# Substitutions at an antibody interface with UspA

A lone tyrosine stands out among the lysines, carboxylates and aliphatic side chains of this site on UspA from Clostridiaceae. It lies on the target's last strand, which the starting antibody Fv contacts together with the charged end of a nearby helix.

Target sequence: MKKDKNIMVCVTQQKTCERLIKKGKELKDKIDGELHVVHVAREDENFLGNSKQADAIEYLYGISKSVGADMTVLRSNDVCAAITKFATENGVGHIVLGEPPKGCQQESIVDLLKESMKDVNFYLVS

Starting Fv: VH: QVQLVQSGAEVKKPGASVKVSCKASGYTFTDYSINWVRQAPGQGLEWMGEILRKNDKTYYDEKFQGRVTMTRDTSISTAYMELSRLRSDDTAVYYCARIGGNYALTFAYWGQGTTVTVSS VL: DIQMTQSPSFLSASVGDRVTITCRASQSVSNNLAWYQQKPEKAPKRLIYKISNLDSGVPSRFSGSGSGTEFTLTISSLQPEDFATYYCQQAYITYSTFGQGTKLEIK

Predicted complex (target, then binder):
């Protein structure tokens, strides 16, 4: 039996991503799947850290626990590949993402993910 | 084999209520939400709302908020849609529908429809 | 809420024709977009889900494409049984909306 019913919420290091996790919970109430919250941290980031970003990740981890989700931080310089690999390995059929900024001329991560995973359902949250 | 079988046609007067049933078979009823869609004569499809598989939470389209109630009885695998304070423009075919097993949120399975006629 | 607008509302075509029906969203839609065929006095039948995936048993002359706000259903060689009304649908987590429909008739 194919297990592509699980849900992934992609978050950045911002407390406002709580809205994405809550939207993921709404979807879990509709689809009987496991809820994963994922952040991809780049390997070349300055490890001195930004205290606001560290606080945001800790906050989002707490929110994730409160909705019954696991939070995973992946380290990769190729965000699309990391998300695609995690989704494949964990039977993810649904991905919740924040809407990219208006007026962006560059190919967005959302567009790349859609090309990489044509059978996955995508949900943009503004 | 997934089937959704609806109750029979209804004729109602304005001001009355109607309750349409949708009996599901061929799957675990509590694994999926049930959606309701209506179609007035000669008109398009109109999503009314859904009752979720978990905790009986409902989402209603704003047009029907306050007049529609969606419920279910999991012991007999049956969903219900009740529309109150009926008007002549509520005359329509009412469908129940369910998403497919591939978890796309669009509707793979439909009931046969229930004609509700509201006439004075 | 996202509104879906189909064009054309009415299409007259001959058997063998290639026809294209367009559905346009008022804002960007996820890939939860489907196409339905409905014949008189019958329930709708889903033909296409997630933009371009054919449902089981749907003939290969049907295809779907599009992204963002614009989506198309194409019938490559129209058959007599394809004369029907066609609807697009977007589904979001808490609501769903249908296009107003396209009636496809014999020329």
């Amino acid at each position: 039996m194919k297990k592509d019913k699980n849900i992934m919420v992609c978050v950045t290091q911002q407390k406002t991503c709580e809205r994405l996790i809550k939207k993921g919970k709404e979807l879990k109430d509709k689809i009987d799947g496991e809820l994963h919250v994922v952040h991809v941290a780049r390997e070349d980031e300055n490890f001195l850290g930004n205290s606001k970003q560290a606080d945001a990740i800790e906050y989002l981890y707490g929110i994730s626990k409160s909705v019954g989700a696991d939070m995973t931080v992946l380290r990769s310089n190729d965000v699309c590949a990391a998300i695609t690999k995690f989704a494949t390995e964990n039977g993810v059929g649904h991905i919740v993402l924040g809407e990219p900024p208006k007026g962006c001329q560059q190919e967005s991560i959302v567009d790349l993910l859609k090309e990489s995973m044509k059978d996955v359902n995508f949900y943009l949250v503004s | 084999q997934v089937q959704l079988v609806q109750s029979g046609a209804e004729v109602k007067k304005p001001g009355a209520s109607v309750k349409v049933s949708c009996k599901a078979s061929g799957y675990t009823f509590t694994d999926y939400s049930i959606n309701w869609v209506r179609q007035a004569p000669g008109q398009g499809l109109e999503w009314m709302g859904e009752i979720l598989r978990k905790n009986d939470k409902t989402y209603y389209d704003e047009k029907f908020q306050g007049r529609v109630t969606m419920t279910r009885d999991t012991s007999i695998s049956t969903a219900y849609m009740e529309l109150s304070r009926l008007r002549s423009d509520d005359t329509a075919v009412y469908y129940c529908a369910r998403i497919g097993g591939n978890y796309a949120l669009t509707f793979a399975y439909w009931g046969q429809g229930t004609t509700v006629t509201v006439s004075s | 809420d996202i509104q879906m607008t189909q064009s054309p509302s009415f299409l007259s075509a001959s058997v063998g024709d290639r026809v294209t029906i367009t559905c346009r969203a008022s804002q960007s839609v996820s890939n939860n977009l489907a196409w339905y065929q409905q014949k008189p006095e019958k329930a709708p039948k889903r033909l296409i889900y997630k933009i371009s995936n054919l449902d089981s048993g749907v003939p290969s002359r049907f295809s779907g494409s599009g992204s963002g706000t614009e989506f198309t259903l194409t019938i490559s060689s129209l058959q007599p049984e394809d004369f029907a009304t066609y609807y697009c649908q977007q589904a979001y987590i808490t609501y769903s909306t249908f296009g107003q429909g396209t009636k496809l008739e014999i020329k």

All structures and binding effects here are computed predictions, with no experimental measurement behind them. Binder residues carry the prefix H: or L: for the heavy or light chain, and target residues carry none. Numbering runs sequentially along each chain and follows no antibody scheme.

At the start, the tyrosine, Y123, touches H:L105 and L:I93 and hydrogen-bonds to L:N32. Light-chain side chains bond to the target backbone between D119 and L124, while H:E50 and H:R53 form salt bridges with K30 and D32, respectively. Each candidate is made from the working design, the best so far, and compared with it.

(1) With L:K50R in CDR-L2, the modelled interface improves. The lysine hydrogen-bonds to the backbone of D119, whereas the arginine lies against D119 and bonds to N121. Its broad guanidinium group, with several donors, probably spans this junction of loop and strand more easily. The substitution is kept.

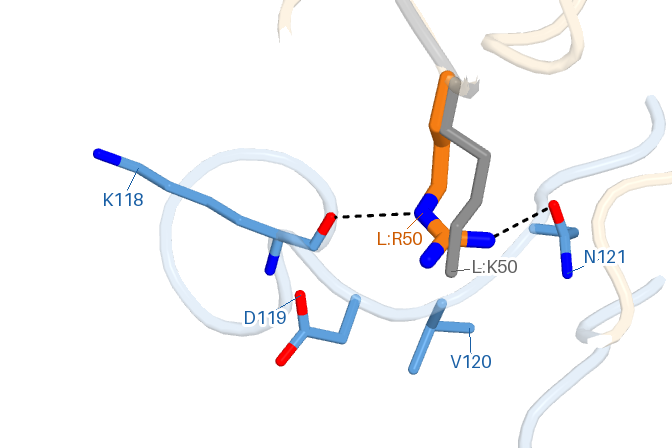
L:K50R is shown with the old side chain in gray, the new one in orange, and target residues K118, D119, V120 and N121 in blue. The close-ups each come from a single predicted structure, whose polar contacts are dashed; a bond that most other predictions lack is treated as absent in the text.

(2) L:S28G in CDR-L1 leaves predicted binding about the same. The serine only grazes L124 and the glycine makes no lasting contact, so the hydroxyl appears to contribute little. The working design retains serine.

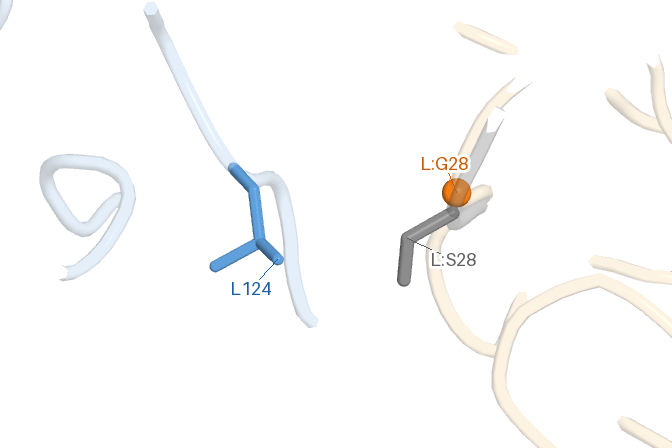
L:S28G is shown beside target L124.

(3) L:S30Q, also in CDR-L1, is expected to give a stronger binder. Serine touches F122 and bonds to its backbone. Glutamine gives up that bond but reaches K114 with its amide and rests against both F122 and L124, a span that its extra length plausibly allows. Nearby, L:N32 takes up a bond to the F122 backbone and packs against Y123, and H:L105 meets L27, although L:N31 loses its packing with N121. Glutamine is carried forward.

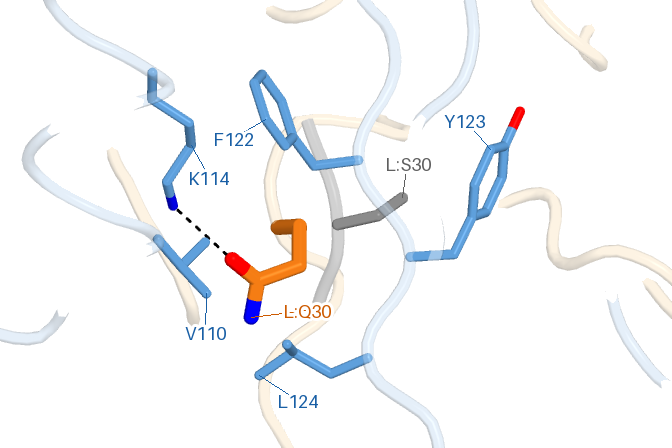
L:S30Q is shown among target V110, K114, F122, Y123 and L124.

(4) After L:T94D in CDR-L3, the modelled interface is essentially as good as before. Threonine brushes K23, E26 and K30. Aspartate forms a salt bridge with K23 but also approaches the negative E26, so attraction and repulsion may cancel. New heavy-chain contacts, including a bond from H:Y59 to E26, bring no net advantage, and threonine stays.

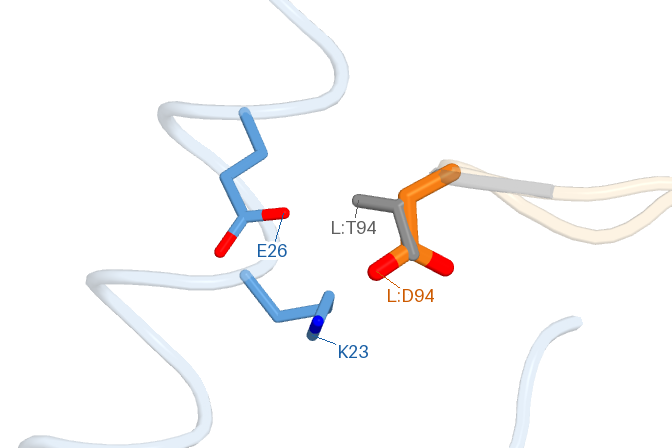
L:T94D is shown with target K23 and E26.

(5) H:Y32H in CDR-H1 makes no appreciable difference to predicted binding. Neither ring holds a steady contact with the target, which fits the outcome. The substitution is not adopted.

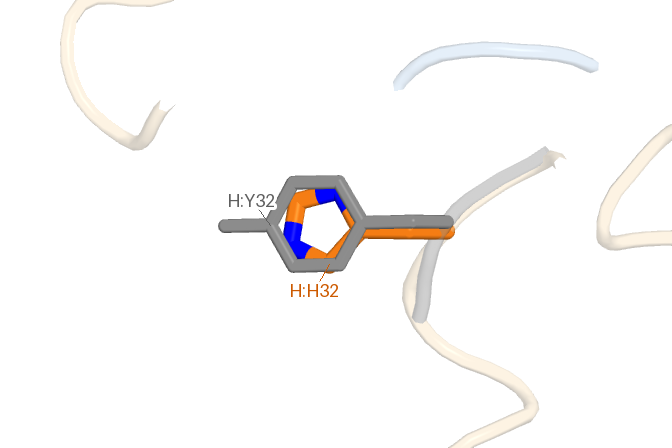
H:Y32H is shown with no target residue near enough to draw.

(6) The candidate carrying L:Q30T is expected to be a weaker binder. Threonine bonds to the F122 backbone, as serine does, and touches F122, Y123 and L124. However, the bond to K114 disappears, along with the contacts that L:N32 and H:L105 gain in candidate 3. Both short hydroxyl side chains thus fall behind glutamine, which suggests that reach matters here. Glutamine remains.

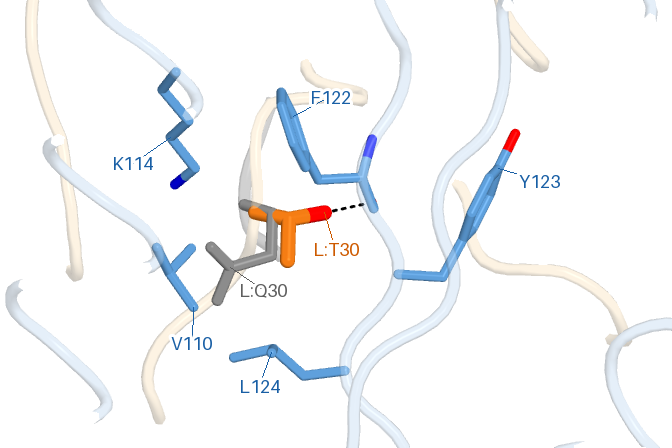
L:Q30T is shown among target V110, K114, F122, Y123 and L124.

(7) With L:R50K/L:N53S in CDR-L2, the modelled interface deteriorates sharply. Lysine still lies against D119 and N121, but trades the arginine's bond to N121 for one to the D119 backbone. Neither residue at L:53 engages the target steadily. Candidate 1 makes the loss of arginine a likely contributor, though these modest contact changes do not explain the size of the decline. Both substitutions are discarded.

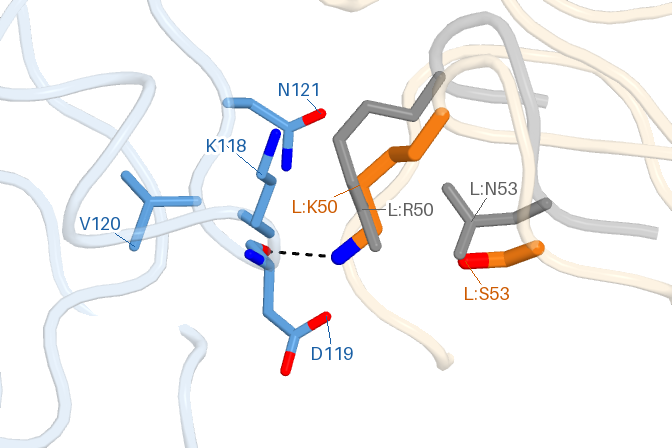
L:R50K/L:N53S is shown with target K118, D119, V120 and N121.

(8) L:T94A yields a weaker predicted binder. Of the threonine's light contacts with the helix, alanine keeps only that with E26. Elsewhere, H:L105 leaves L27 and L:N32 loses its bond to the F122 backbone, while H:R53 and L:N32 gain other contacts. Threonine may help to position its neighbours, and it is retained.

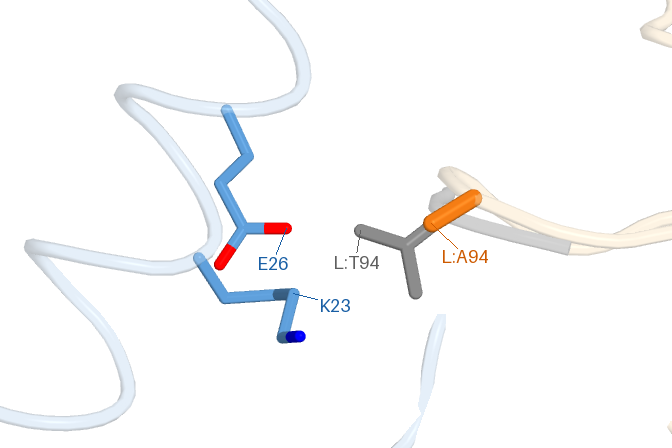
L:T94A is shown beside target K23 and E26.

(9) The pair H:L52V/L:L33F improves the modelled interface. In CDR-H2, valine contacts D29 and K30 just as leucine does, while in CDR-L1 neither residue at L:33 has a stable target contact. The gains lie around the valine: H:E50 packs against K30, H:K54 meets D29, and H:N55 hydrogen-bonds to D29. In exchange, H:Y103 leaves K5 and I31, and L:N32 loses its bond to the F122 backbone. The smaller valine may let its loop settle against the helix end, but phenylalanine could act indirectly, so neither can be credited alone. Both enter the working design.

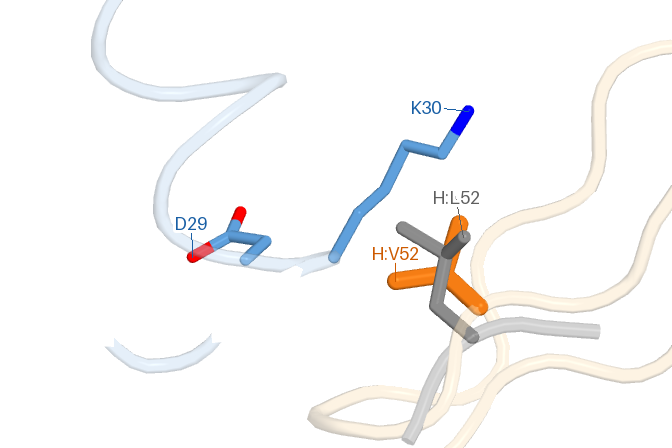
H:L52V is shown with target D29 and K30.

(10) H:A104Y in CDR-H3 is expected to weaken binding. Alanine skims N121, and the much larger tyrosine only skims N121 and the target histidine H94. Although H:N102 gains contacts with K5 and D32, the bond from L:N32 to N121 is lost, as is the salt bridge that L:R50 makes with D119 in the working design. The ring seems to disturb these polar contacts while adding little itself. Alanine stays.

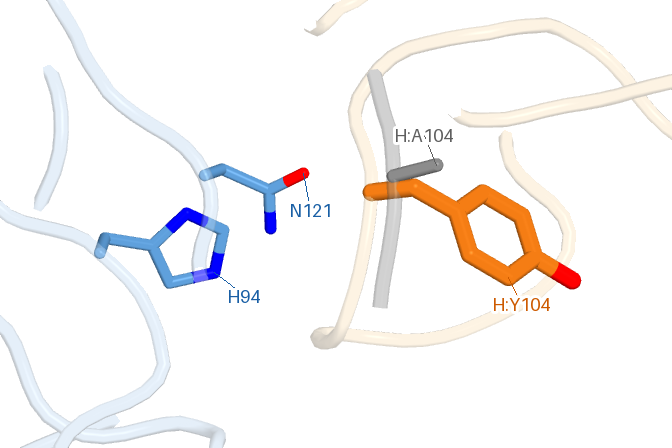
H:A104Y is shown near target H94 and N121.

(11) L:R50K/L:Y92H produces a much weaker predicted binder. Lysine again bonds to the D119 backbone, without the arginine's packing or salt bridge. In CDR-L3, histidine preserves the tyrosine's bond to the L124 backbone but not its packing against Y123. The backbone bonds from H:N102 to H94 and from H:Y103 to N121 also vanish. Either substitution could contribute to the decline, and neither is kept.

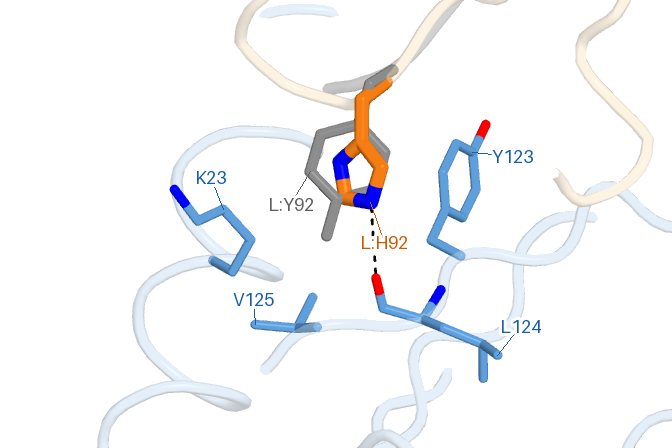
L:Y92H is shown among target K23, Y123, L124 and V125.

(12) With H:E50D/L:N32V, the modelled interface deteriorates greatly. The shorter aspartate in CDR-H2 keeps the salt bridge to K30 but no longer packs against it. In CDR-L1, valine touches N121 and Y123 but cannot reproduce the asparagine's hydrogen bonds to them. The binder also shifts on the target, with CDR-H2 losing packing at D29 and K30 as H:Y103 meets D4, K5 and I31. The effects of the two substitutions cannot be separated, and the pair is dropped.

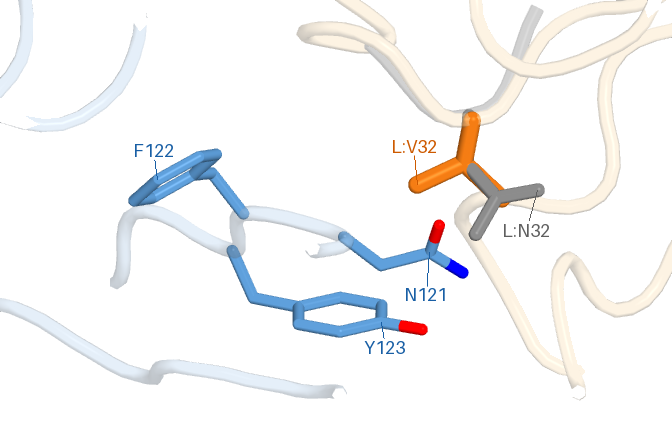
L:N32V is shown with target N121, F122 and Y123.

(13) The H:V52L/L:N32L candidate is expected to be a far weaker binder. Leucine at L:32 replaces the hydrogen bonds to N121 and Y123 with simple packing. Leucine at H:52 touches K30 but not D29, and H:E50, H:R53 and H:K54 lose packing too. Together with candidate 12, this suggests that a hydrophobic side chain cannot stand in for the amide at L:32, although neither candidate isolates that change. The working design stands.

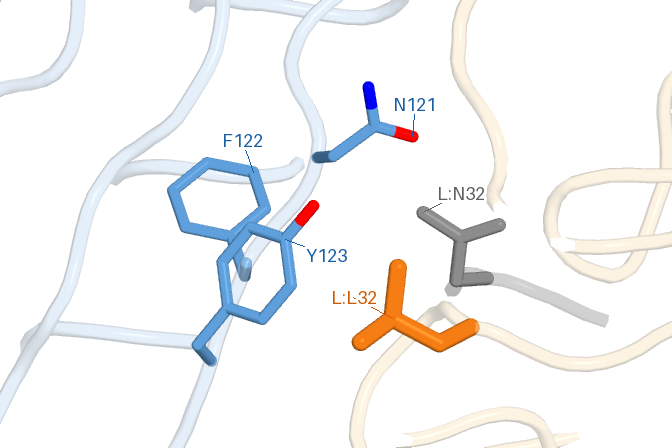
L:N32L is shown with target N121, F122 and Y123.

(14) L:N31E in CDR-L1 causes a large deterioration of the modelled interface. Asparagine bonds to the backbone of V120 and F122, whereas glutamate only grazes V120 and N121. The salt bridge from L:R50 to D119 is lost as well. An amide can both donate and accept hydrogen bonds, while the longer carboxylate can only accept, which probably makes it a poor partner for this exposed backbone. Asparagine is retained.

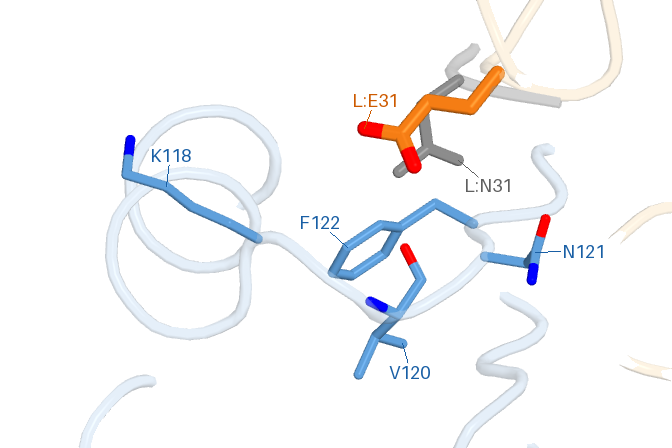
L:N31E is shown among target K118, V120, N121 and F122.

(15) Predicted binding falls steeply with H:N102I in CDR-H3. Isoleucine keeps the packing against I31 and the bond from its own backbone to H94, and it adds contacts with D4 and K5. It cannot make the asparagine's side-chain bond to the I31 backbone, and nonpolar contact with charged residues is apparently poor compensation. The substitution is rejected.

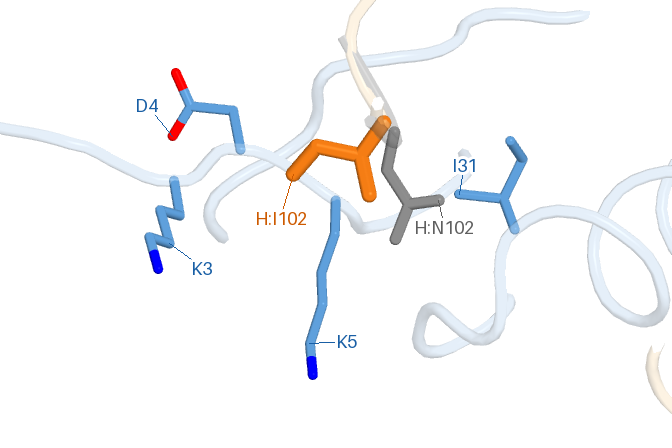
H:N102I is shown with target K3, D4, K5 and I31.

(16) L:T94K is expected to give a much weaker binder. Where threonine lightly touches K23 and E26, lysine packs against E26 and forms a salt bridge with it, but also brings its positive charge close to K23. L:R50 loses its salt bridge to D119 besides. Either charge at L:94 therefore meets a like charge, and the more distant loss may help to explain why lysine is costly when aspartate is tolerated. Threonine remains.

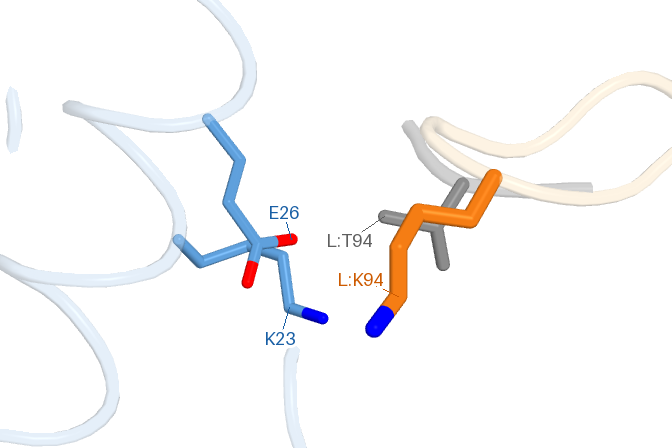
L:T94K is shown beside target K23 and E26.

(17) With H:Y103F/L:I93L, the modelled interface deteriorates severely. In CDR-H3, phenylalanine rests against K5 and I31, and its backbone bonds to H94 instead of N121, while H:N102 loses its I31 packing and its bond to H94. In CDR-L3, leucine keeps the contacts with K23, K30 and Y123 but loses those with E26 and L27. Isoleucine's branching may fit better between helix and strand, though the rearranged CDR-H3 could matter as much. Neither substitution is adopted.

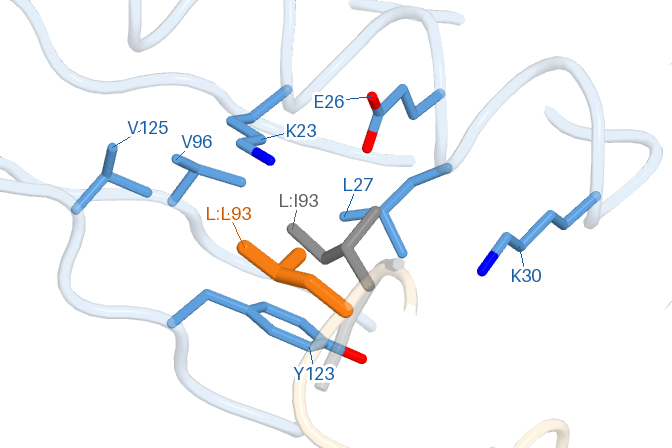
L:I93L is shown among target K23, E26, L27, K30 and Y123.

The best design overall is candidate 9, which carries H:L52V/L:S30Q/L:L33F/L:K50R. It is expected to be a much stronger binder than the starting Fv, and its interface is predicted with confidence.

Final Fv: VH: QVQLVQSGAEVKKPGASVKVSCKASGYTFTDYSINWVRQAPGQGLEWMGEIVRKNDKTYYDEKFQGRVTMTRDTSISTAYMELSRLRSDDTAVYYCARIGGNYALTFAYWGQGTTVTVSS VL: DIQMTQSPSFLSASVGDRVTITCRASQSVQNNFAWYQQKPEKAPKRLIYRISNLDSGVPSRFSGSGSGTEFTLTISSLQPEDFATYYCQQAYITYSTFGQGTKLEIK

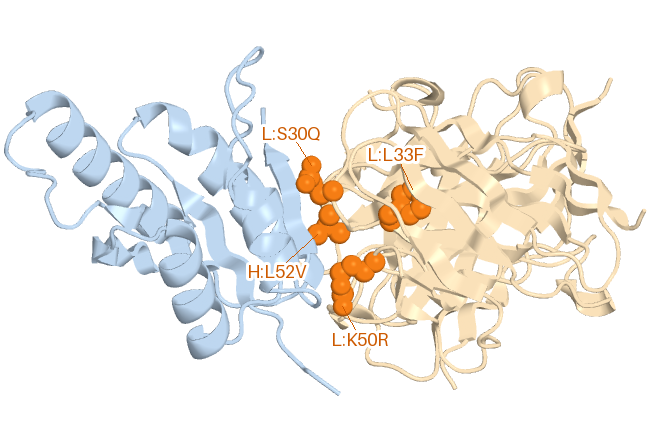
The whole final complex is shown with the target in pale blue, the binder in pale orange, and side chains that differ from the start as orange spheres.

Along the target's last strand and the loop before it, the predictions favor polar side chains of suitable reach. Arginine at L:50 pairs with D119, and glutamine at L:30 extends to K114 while covering F122 and L124. Asparagine at L:31 bonds to the backbone of V120 and F122, and asparagine at L:32 to N121 and Y123. Around Y123 and L27, the favored design packs tyrosine at L:92, isoleucine at L:93 and leucine at H:105. At the helix end, it sets glutamate at H:50 against K30, valine at H:52 against D29 and K30, and asparagine at H:102 against the I31 backbone, while H:R53 pairs with D32 and H:K54 and H:N55 engage D29. The evidence is most direct for L:30, L:31, L:50 and H:102, since the other positions change only in pairs or not at all.

The predictions disfavor replacing hydrogen-bonding amides with hydrophobic or acidic groups, shortening L:30, returning to lysine at L:50 and placing a bulky ring at H:104. At L:94, which faces both K23 and E26, they accept threonine or aspartate but not alanine or lysine. Overall, they favor a binder that adds packing while preserving its network of polar contacts with the target.